User: The target is a fungal N-terminal domain-containing protein from Penicillium.

Target sequence: MLVHSILRSFILVASLASLTPAASFDHTQTFKDLQDLRTRIDSINSCLETYDGGTLKSLTCAKDLYGLMVTSTSTRSQYESSGPFSDDQLPEFFDKYHAMRTSIQKTLRAATSKSSQLDSAGFNLFAHSIIQTFSIQRGVFETLTKGKVPVANHSMIAGPVDSLDAEFQNALSGFAGGIGSILGSI

Starting binder: QRKKAIKAFKKAIKRFMEMVKEFEDDYDNMDPEEREEIINFLKFLLDLLISYIEKAFGGGKDDKEVKKLKKQLKKALKKLRKFEKKQLKEKK

Predicted complex (target, then binder):
Amino acid sequence: MLVHSILRSFILVASLASLTPAASFDHTQTFKDLQDLRTRIDSINSCLETYDGGTLKSLTCAKDLYGLMVTSTSTRSQYESSGPFSDDQLPEFFDKYHAMRTSIQKTLRAATSKSSQLDSAGFNLFAHSIIQTFSIQRGVFETLTKGKVPVANHSMIAGPVDSLDAEFQNALSGFAGGIGSILGSI
Amino acid sequence: QRKKAIKAFKKAIKRFMEMVKEFEDDYDNMDPEEREEIINFLKFLLDLLISYIEKAFGGGKDDKEVKKLKKQLKKALKKLRKFEKKQLKEKK
Repeated sequence: MLVHSILRSFILVASLASLTPAASFDHTQTFKDLQDLRTRIDSINSCLETYDGGTLKSLTCAKDLYGLMVTSTSTRSQYESSGPFSDDQLPEFFDKYHAMRTSIQKTLRAATSKSSQLDSAGFNLFAHSIIQTFSIQRGVFETLTKGKVPVANHSMIAGPVDSLDAEFQNALSGFAGGIGSILGSI
Repeated sequence: QRKKAIKAFKKAIKRFMEMVKEFEDDYDNMDPEEREEIINFLKFLLDLLISYIEKAFGGGKDDKEVKKLKKQLKKALKKLRKFEKKQLKEKK
């Protein structure tokens, strides 16, 4: 009777210690990765804003696209295994997430505004595929994020009328003459 | 629609080879990190083209036009590998 009571108490205490750790998932790497992604997106945007044509300059702007693709793939893989955000992490997450969405919007608009010059450089033949790949990656990120934040915050992830979906669709239409557009419509 | 796809691929490969030529002509004016990043991006574009050709024309015998497309891509791959080897020697 006494031994049975003591064993139950030890099991209960161990279970409560496991259930009540103050240890939220450590999202330090998540926040660093989001900032690194934004830095790469902003670099592409800055290059495109000064781009006035030419094949070599288009490659200079595009070199950050490969790094962005590699980094975004690694970030998504790490993020897939990460846990939920704690309530004290949510403000920083949404601040960084919103900043990254703004940078994506600016960069998509810059690319679309330069579509004529990029077409002359031959880049439009690949641009649709590249933009579509990032649209898919962004969609996967948003889906994963809905599993990590409270339901009350889900509307902050999938934007309203001026959503990233609309921005990506507008950019895709600006490059609709390329190989990726033809095969992507399959 | 096969004709549209072949025409589009011919154009894409021509433009891709022009990108490679422009890079080749300016190679010595770039720093090693920029060279490596552009080489990696061009390899990515080449892999895209190969993937799309296989998606569009895979599952059967390659006709004369598809064989020509694949030969041009193989030539481009050899050139990119040369740049990659050159870059590695200079970094040593």

Reply: All structures and outcomes here are computed predictions, with no experimental confirmation.

User: How should the binder's Ala8Val/Phe23Val rank against the start? Ala8 grazes target Ile179 and Ile182, and Phe23 grazes target Leu56 and Leu59.

Reply: Above it in predicted binding, so both replacements carry forward. Val8 packs against both isoleucines, while Val23 stays peripheral. Valine's extra carbons plausibly fill a hydrophobic gap, though neither replacement is tested alone.

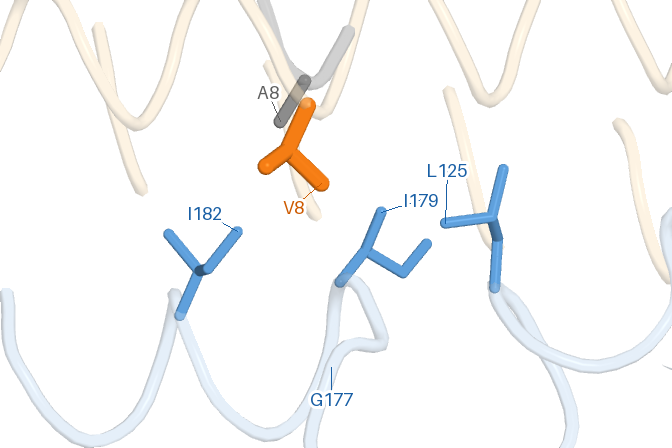
Ala8Val near target Ile179 and Ile182, with the old side chain gray, the new one orange and target residues blue. Dashes in these pictures mark polar contacts in a single prediction; the text follows the consensus of the predictions, so the two can differ.

User: Sort Gln1Ser/Arg15Ala: stronger, weaker or unchanged? Gln1 has no steady contact. Arg15 lies against target Gly122 and Leu125 and hydrogen-bonds to the Ser120 backbone.

Reply: Predicted stronger, making this the best design so far. Ser1 brushes target Ser185, and Ala15 keeps only Gly122. Binder Phe9 gains target Ile182 and Ala12 gains Phe126, though other packing is lost. A small residue may let the first helix settle better.

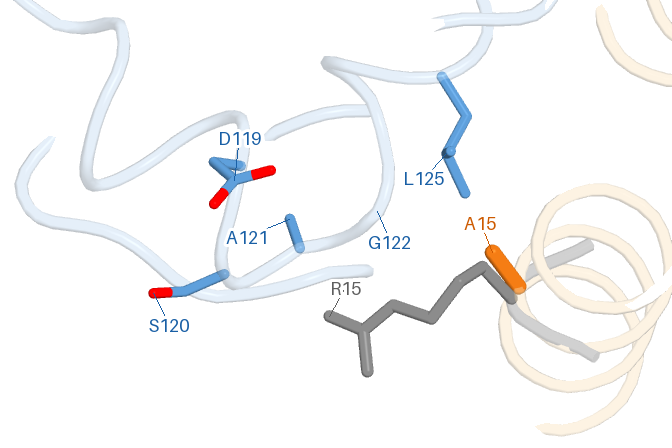
Arg15Ala near target Ser120, Gly122 and Leu125.

User: What is Glu22Lys/Ala56Asp likely to do? Glu22 rests on target Thr55, and Ala56 skims target Leu183 and Ile186.

Reply: Likely nothing, by prediction, so neither is kept. Lys22 still rests on Thr55, and Asp56 skims Leu183. Thr55 is uncharged, which may explain why the charge reversal is tolerated.

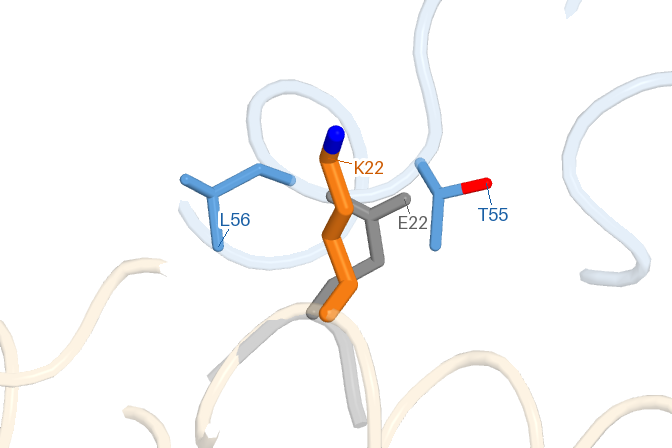
Glu22Lys beside target Thr55 and Leu56.

User: Would Ala12Met/Leu42Tyr be a gain or a loss? Ala12 packs against target Leu125 and Phe126, and Leu42 against target Leu59.

Reply: A large predicted loss. The binder shifts, leaving Met12 on target Gly122 and Tyr42 without a steady partner. Either larger side chain may be too bulky for the original fit.

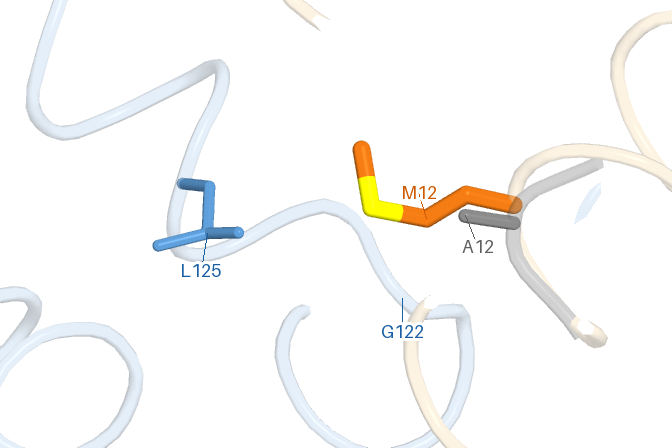
Ala12Met near target Gly122 and Leu125, with the old binder overlaid on the new pose.

User: Could Ala15Val/Phe16Tyr weaken the interaction? Ala15 sits on target Gly122, and Phe16 only brushes target Phe126.

Reply: Yes, it is predicted to. Val15 adds target Phe123, and Tyr16 still brushes Phe126. The contacts don't explain the decline, though branched valine may crowd the target's backbone.

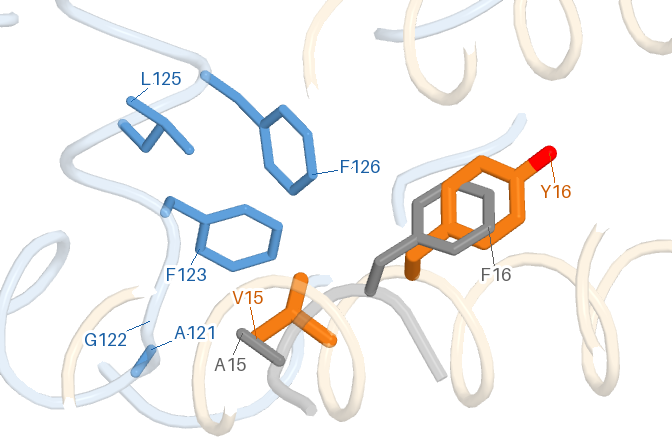
Ala15Val/Phe16Tyr near target Gly122, Phe123 and Phe126.

User: True or false: Lys11Leu/Leu45Gln weakens binding. Lys11 grazes target Leu125, and Leu45 packs against target Phe126.

Reply: True, it is predicted to be much weaker. Leu11 has no steady contact, Gln45 only skims target Gly122 and Phe123, and binder Ala12 also loses Phe126. A polar amide probably suits this aromatic patch poorly.

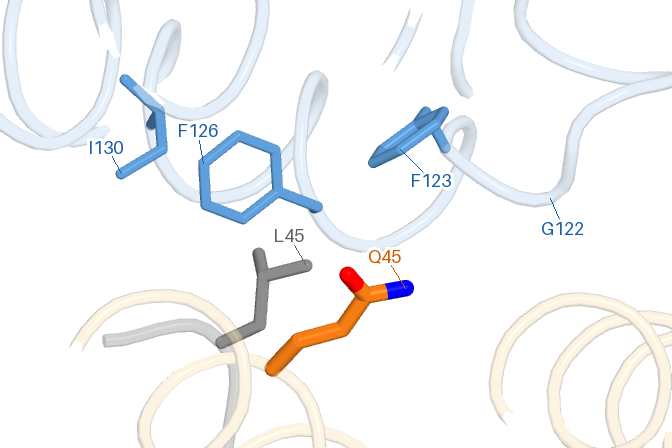
Leu45Gln among target Gly122, Phe123 and Phe126.

User: How should Leu42Lys/Leu49Phe rank against the best design so far? Leu42 contacts target Leu59, and Leu49 contacts target Phe126 and Ile179.

Reply: Far below it in predicted binding. No reliable binding arrangement emerges, so the new contacts are unknown. A charge beside Leu59 or an oversized ring at 49 could be responsible.

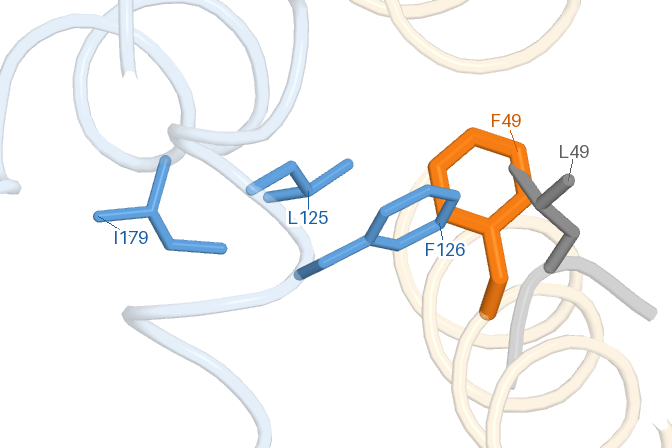
Leu49Phe near target Leu125, Phe126 and Ile179.

User: Is Val8Ile/Glu22Pro/Leu42Val/Leu48Lys stronger, weaker or unchanged? On the target, Val8 meets Ile179 and Ile182, Glu22 meets Thr55, Leu42 meets Leu59, and Leu48 meets Ser129.

Reply: Predicted weaker. Ile8 moves to target Gly178, Pro22 moves to Leu56, Val42 loses contact, and Lys48 stays on Ser129. Lost hydrophobic packing and a helix-disrupting proline are both plausible causes.

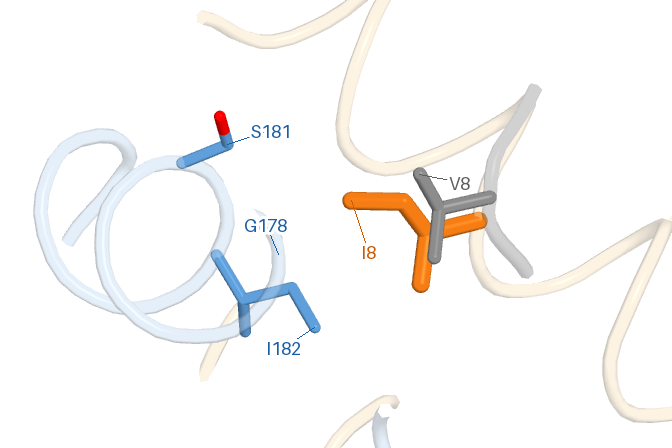
Val8Ile near target Gly178 and Ile182, with the old binder overlaid on the new pose.

User: What is Met19Gln/Tyr52Phe likely to do? Met19 spans target Thr55, Leu59, Phe123 and Phe126. Tyr52 hydrogen-bonds to target Ser129 and also contacts Ile179, Gly180 and Leu183.

Reply: Likely diminish binding, the predictions say. Gln19 hydrogen-bonds to the target's Ala121 backbone but leaves both phenylalanines. Phe52 keeps most of its packing without the hydrogen bond. The new polar contact may not repay these losses.

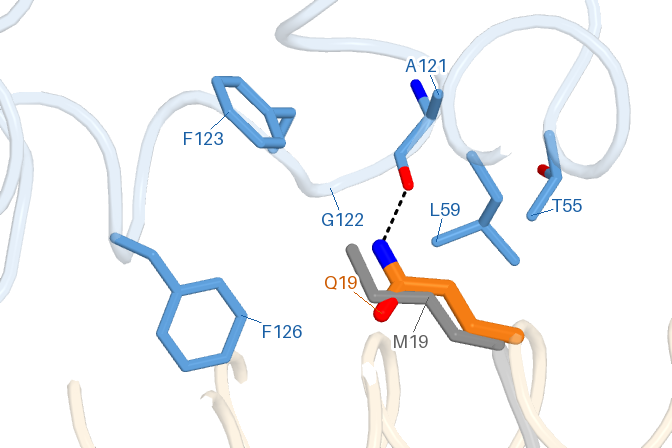
Met19Gln among target Leu59, Ala121, Phe123 and Phe126.

User: Would Ala15Lys/Ile38Pro/Phe44Tyr/Lys55Arg be a gain or a loss? On the target, Ala15 touches Gly122, Ile38 touches Leu59 and Lys63, Phe44 touches Met69 and Ile130, and Lys55 touches Leu183.

Reply: A large predicted loss. Lys15 adds target Leu125, Tyr44 adds Tyr66, and Arg55 keeps Leu183, but Pro38 loses its partners. Proline may distort the binder's second helix, although the blame cannot be isolated.

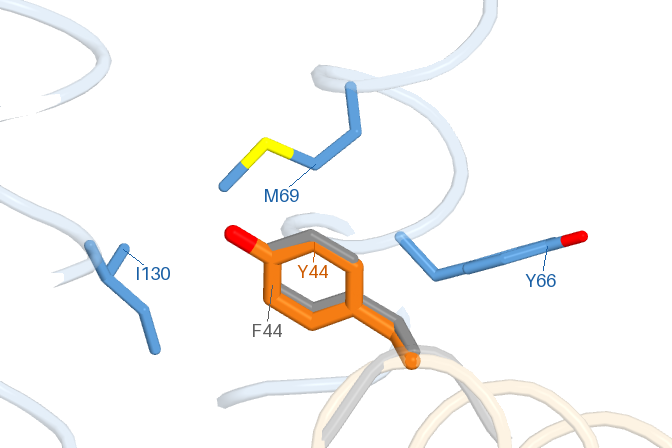
Phe44Tyr beside target Tyr66, Met69 and Ile130.

User: Could Lys4Met/Phe9Leu/Ala12Phe/Met30Phe weaken the interaction? Lys4 grazes target Ile182 and Met30 grazes target Leu56. Phe9 packs against target Ile179 and Ile182, and Ala12 against Leu125 and Phe126.

Reply: Yes, weaker binding is expected. Phe30 settles on target Leu56, but Met4 and Leu9 lack steady contacts, and Phe12 trades Phe126 for Asn124. As with methionine, bulk at 12 may push the helix away.

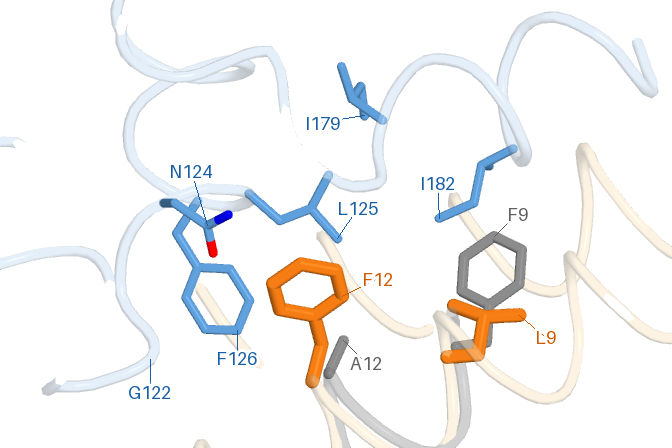
Ala12Phe/Phe9Leu near target Asn124, Leu125, Phe126, Ile179 and Ile182.

User: True or false: Met19Lys/Glu22Leu weakens binding. Met19 contacts target Thr55, Leu59, Phe123 and Phe126, and Glu22 contacts Thr55.

Reply: True, as predicted. Leu22 stays on Thr55. Lys19 keeps Leu59 and Phe123 and hydrogen-bonds to the target backbone at Ala121 and Gly122, but loses Thr55 and Phe126. Placing a charge among hydrophobic residues probably costs more than those bonds return.

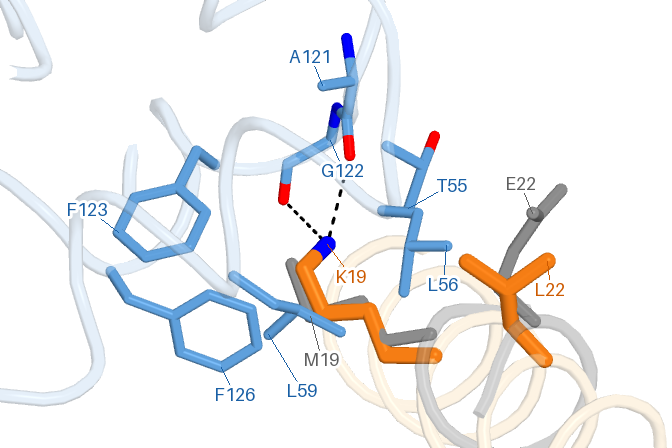
Met19Lys/Glu22Leu near target Thr55, Leu59, Ala121, Gly122 and Phe123.

User: How should Phe41His/Phe44Ile/Leu45Gln/Leu49His rank against the best design so far? Phe41 contacts target Leu59, Ala62, Leu65, Phe123 and Ile130, and Phe44 contacts Met69 and Ile130. Both leucines meet target Phe126, with Leu49 also reaching Ile179.

Reply: Far below it, with no dependable complex predicted. Making the second helix's hydrophobic face this polar probably removes the binder's main grip.

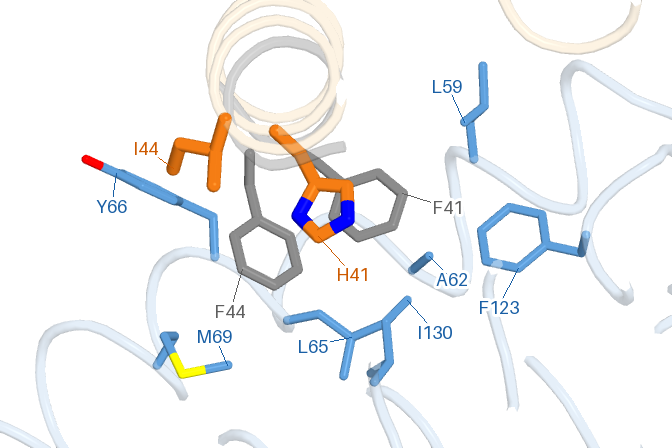
Phe41His/Phe44Ile overlaid on the earlier design's pose, near target Leu59, Leu65, Met69 and Ile130.

User: Is Met19Thr/Glu34Phe stronger, weaker or unchanged? Met19 again starts on target Thr55, Leu59, Phe123 and Phe126. Glu34 hydrogen-bonds to target Thr60 and leans on Lys63.

Reply: About unchanged in predicted binding, so it is not kept. Thr19 only brushes Phe123, while Phe34 covers Leu59, Thr60 and Lys63, and binder Glu37 forms a salt bridge with Lys63. These gains may offset the packing lost at 19.

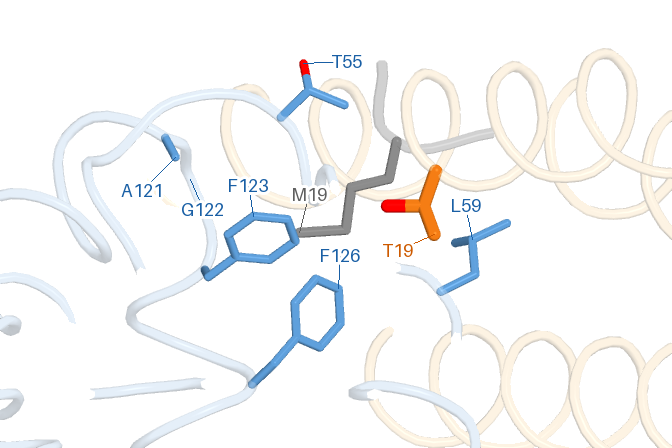
Met19Thr near target Leu59, Phe123 and Phe126.

User: What is Glu37Thr/Leu45Val likely to do? Glu37 lies against target Lys63, near the like-charged Asp64, and Leu45 against target Phe126.

Reply: Likely diminish predicted binding. Thr37 and Val45 keep the same packing partners, so the contacts say little. Threonine gives up any attraction to Lys63, valine has less reach, and both favor helices less than the originals.

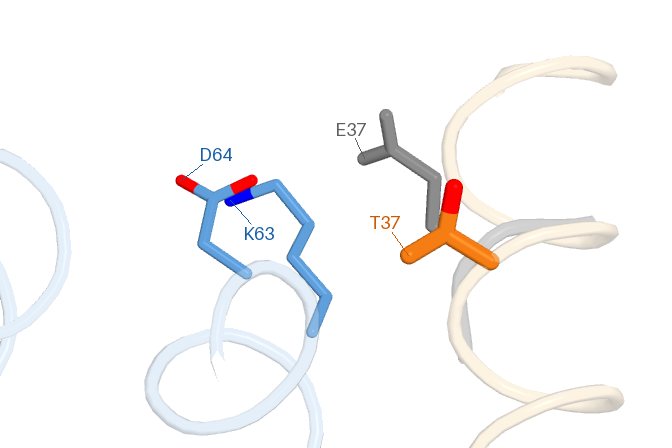
Glu37Thr beside target Lys63 and Asp64.

User: Would Met19Phe/Asn40Gly/Leu45Met/Val66Tyr be a gain or a loss? Met19 touches target Thr55, Leu59, Phe123 and Phe126, Asn40 touches target Tyr66, and Leu45 touches Phe126. The binder's Val66 has no steady contact.

Reply: A predicted gain, and the replacements are kept. Phe19 packs against target Leu56, Leu59 and Ala62, while Met45 covers both Phe123 and Phe126. Gly40 merely grazes the target's Tyr66, and the binder's Tyr66 makes no steady contact. Binder Tyr52 loses its hydrogen bond to Ser129. Phe19 and Met45 may share the hydrophobic surface more effectively, but no candidate isolates either.

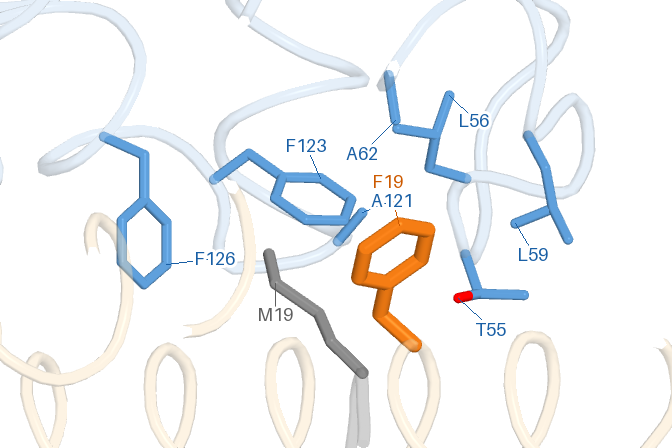
Met19Phe among target Leu56, Leu59, Ala62, Phe123 and Phe126.

User: Which design is best overall?

Reply: That last candidate, which carries Gln1Ser/Ala8Val/Arg15Ala/Met19Phe/Phe23Val/Asn40Gly/Leu45Met/Val66Tyr. It is predicted to bind far better than the start, with a confidently modelled interface.

Final binder: SRKKAIKVFKKAIKAFMEFVKEVEDDYDNMDPEEREEIIGFLKFMLDLLISYIEKAFGGGKDDKEYKKLKKQLKKALKKLRKFEKKQLKEKK

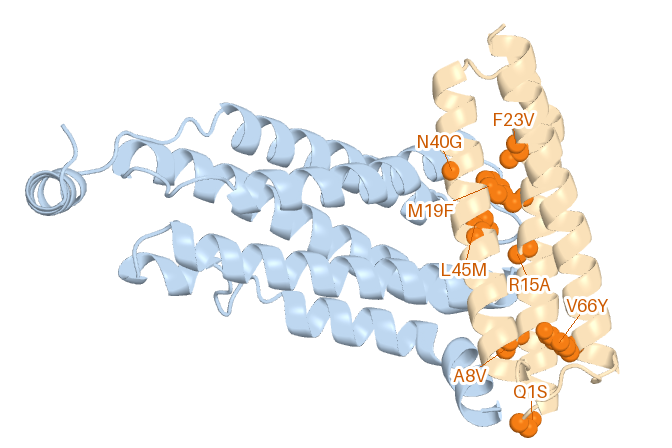
The whole final complex, with the target pale blue, the binder pale orange and side chains that differ from the start as orange spheres.

User: What does this target want from a binder?

Reply: The predictions favor a broad hydrophobic face across two helices, though grouped replacements make each position's role an inference. At the center, binder Phe41 and Phe44 cover target Ala62, Leu65, Tyr66, Met69 and Ile130, while Met45, Leu48 and Leu49 gather around Phe126. Position 45 seems to need a long nonpolar side chain, leucine or methionine.

On one flank, Phe19 and Ile38 meet target Leu59. On the other, Val8, Phe9 and Tyr52 meet the target helix bearing Gly178, Ile179 and Ile182. Alanine is favored at 12 and 15, close to target Gly122, Phe123 and Phe126. Charges suit the rim, where Lys11 pairs with target Asp119 and Glu34 with target Lys63.

The predictions argue against bulk at 12 or 15, prolines within the helices, replacing Leu42, and polar residues at 41, 45 or 49. Glutamine or lysine at 19 is also disfavored, even when it adds hydrogen bonds.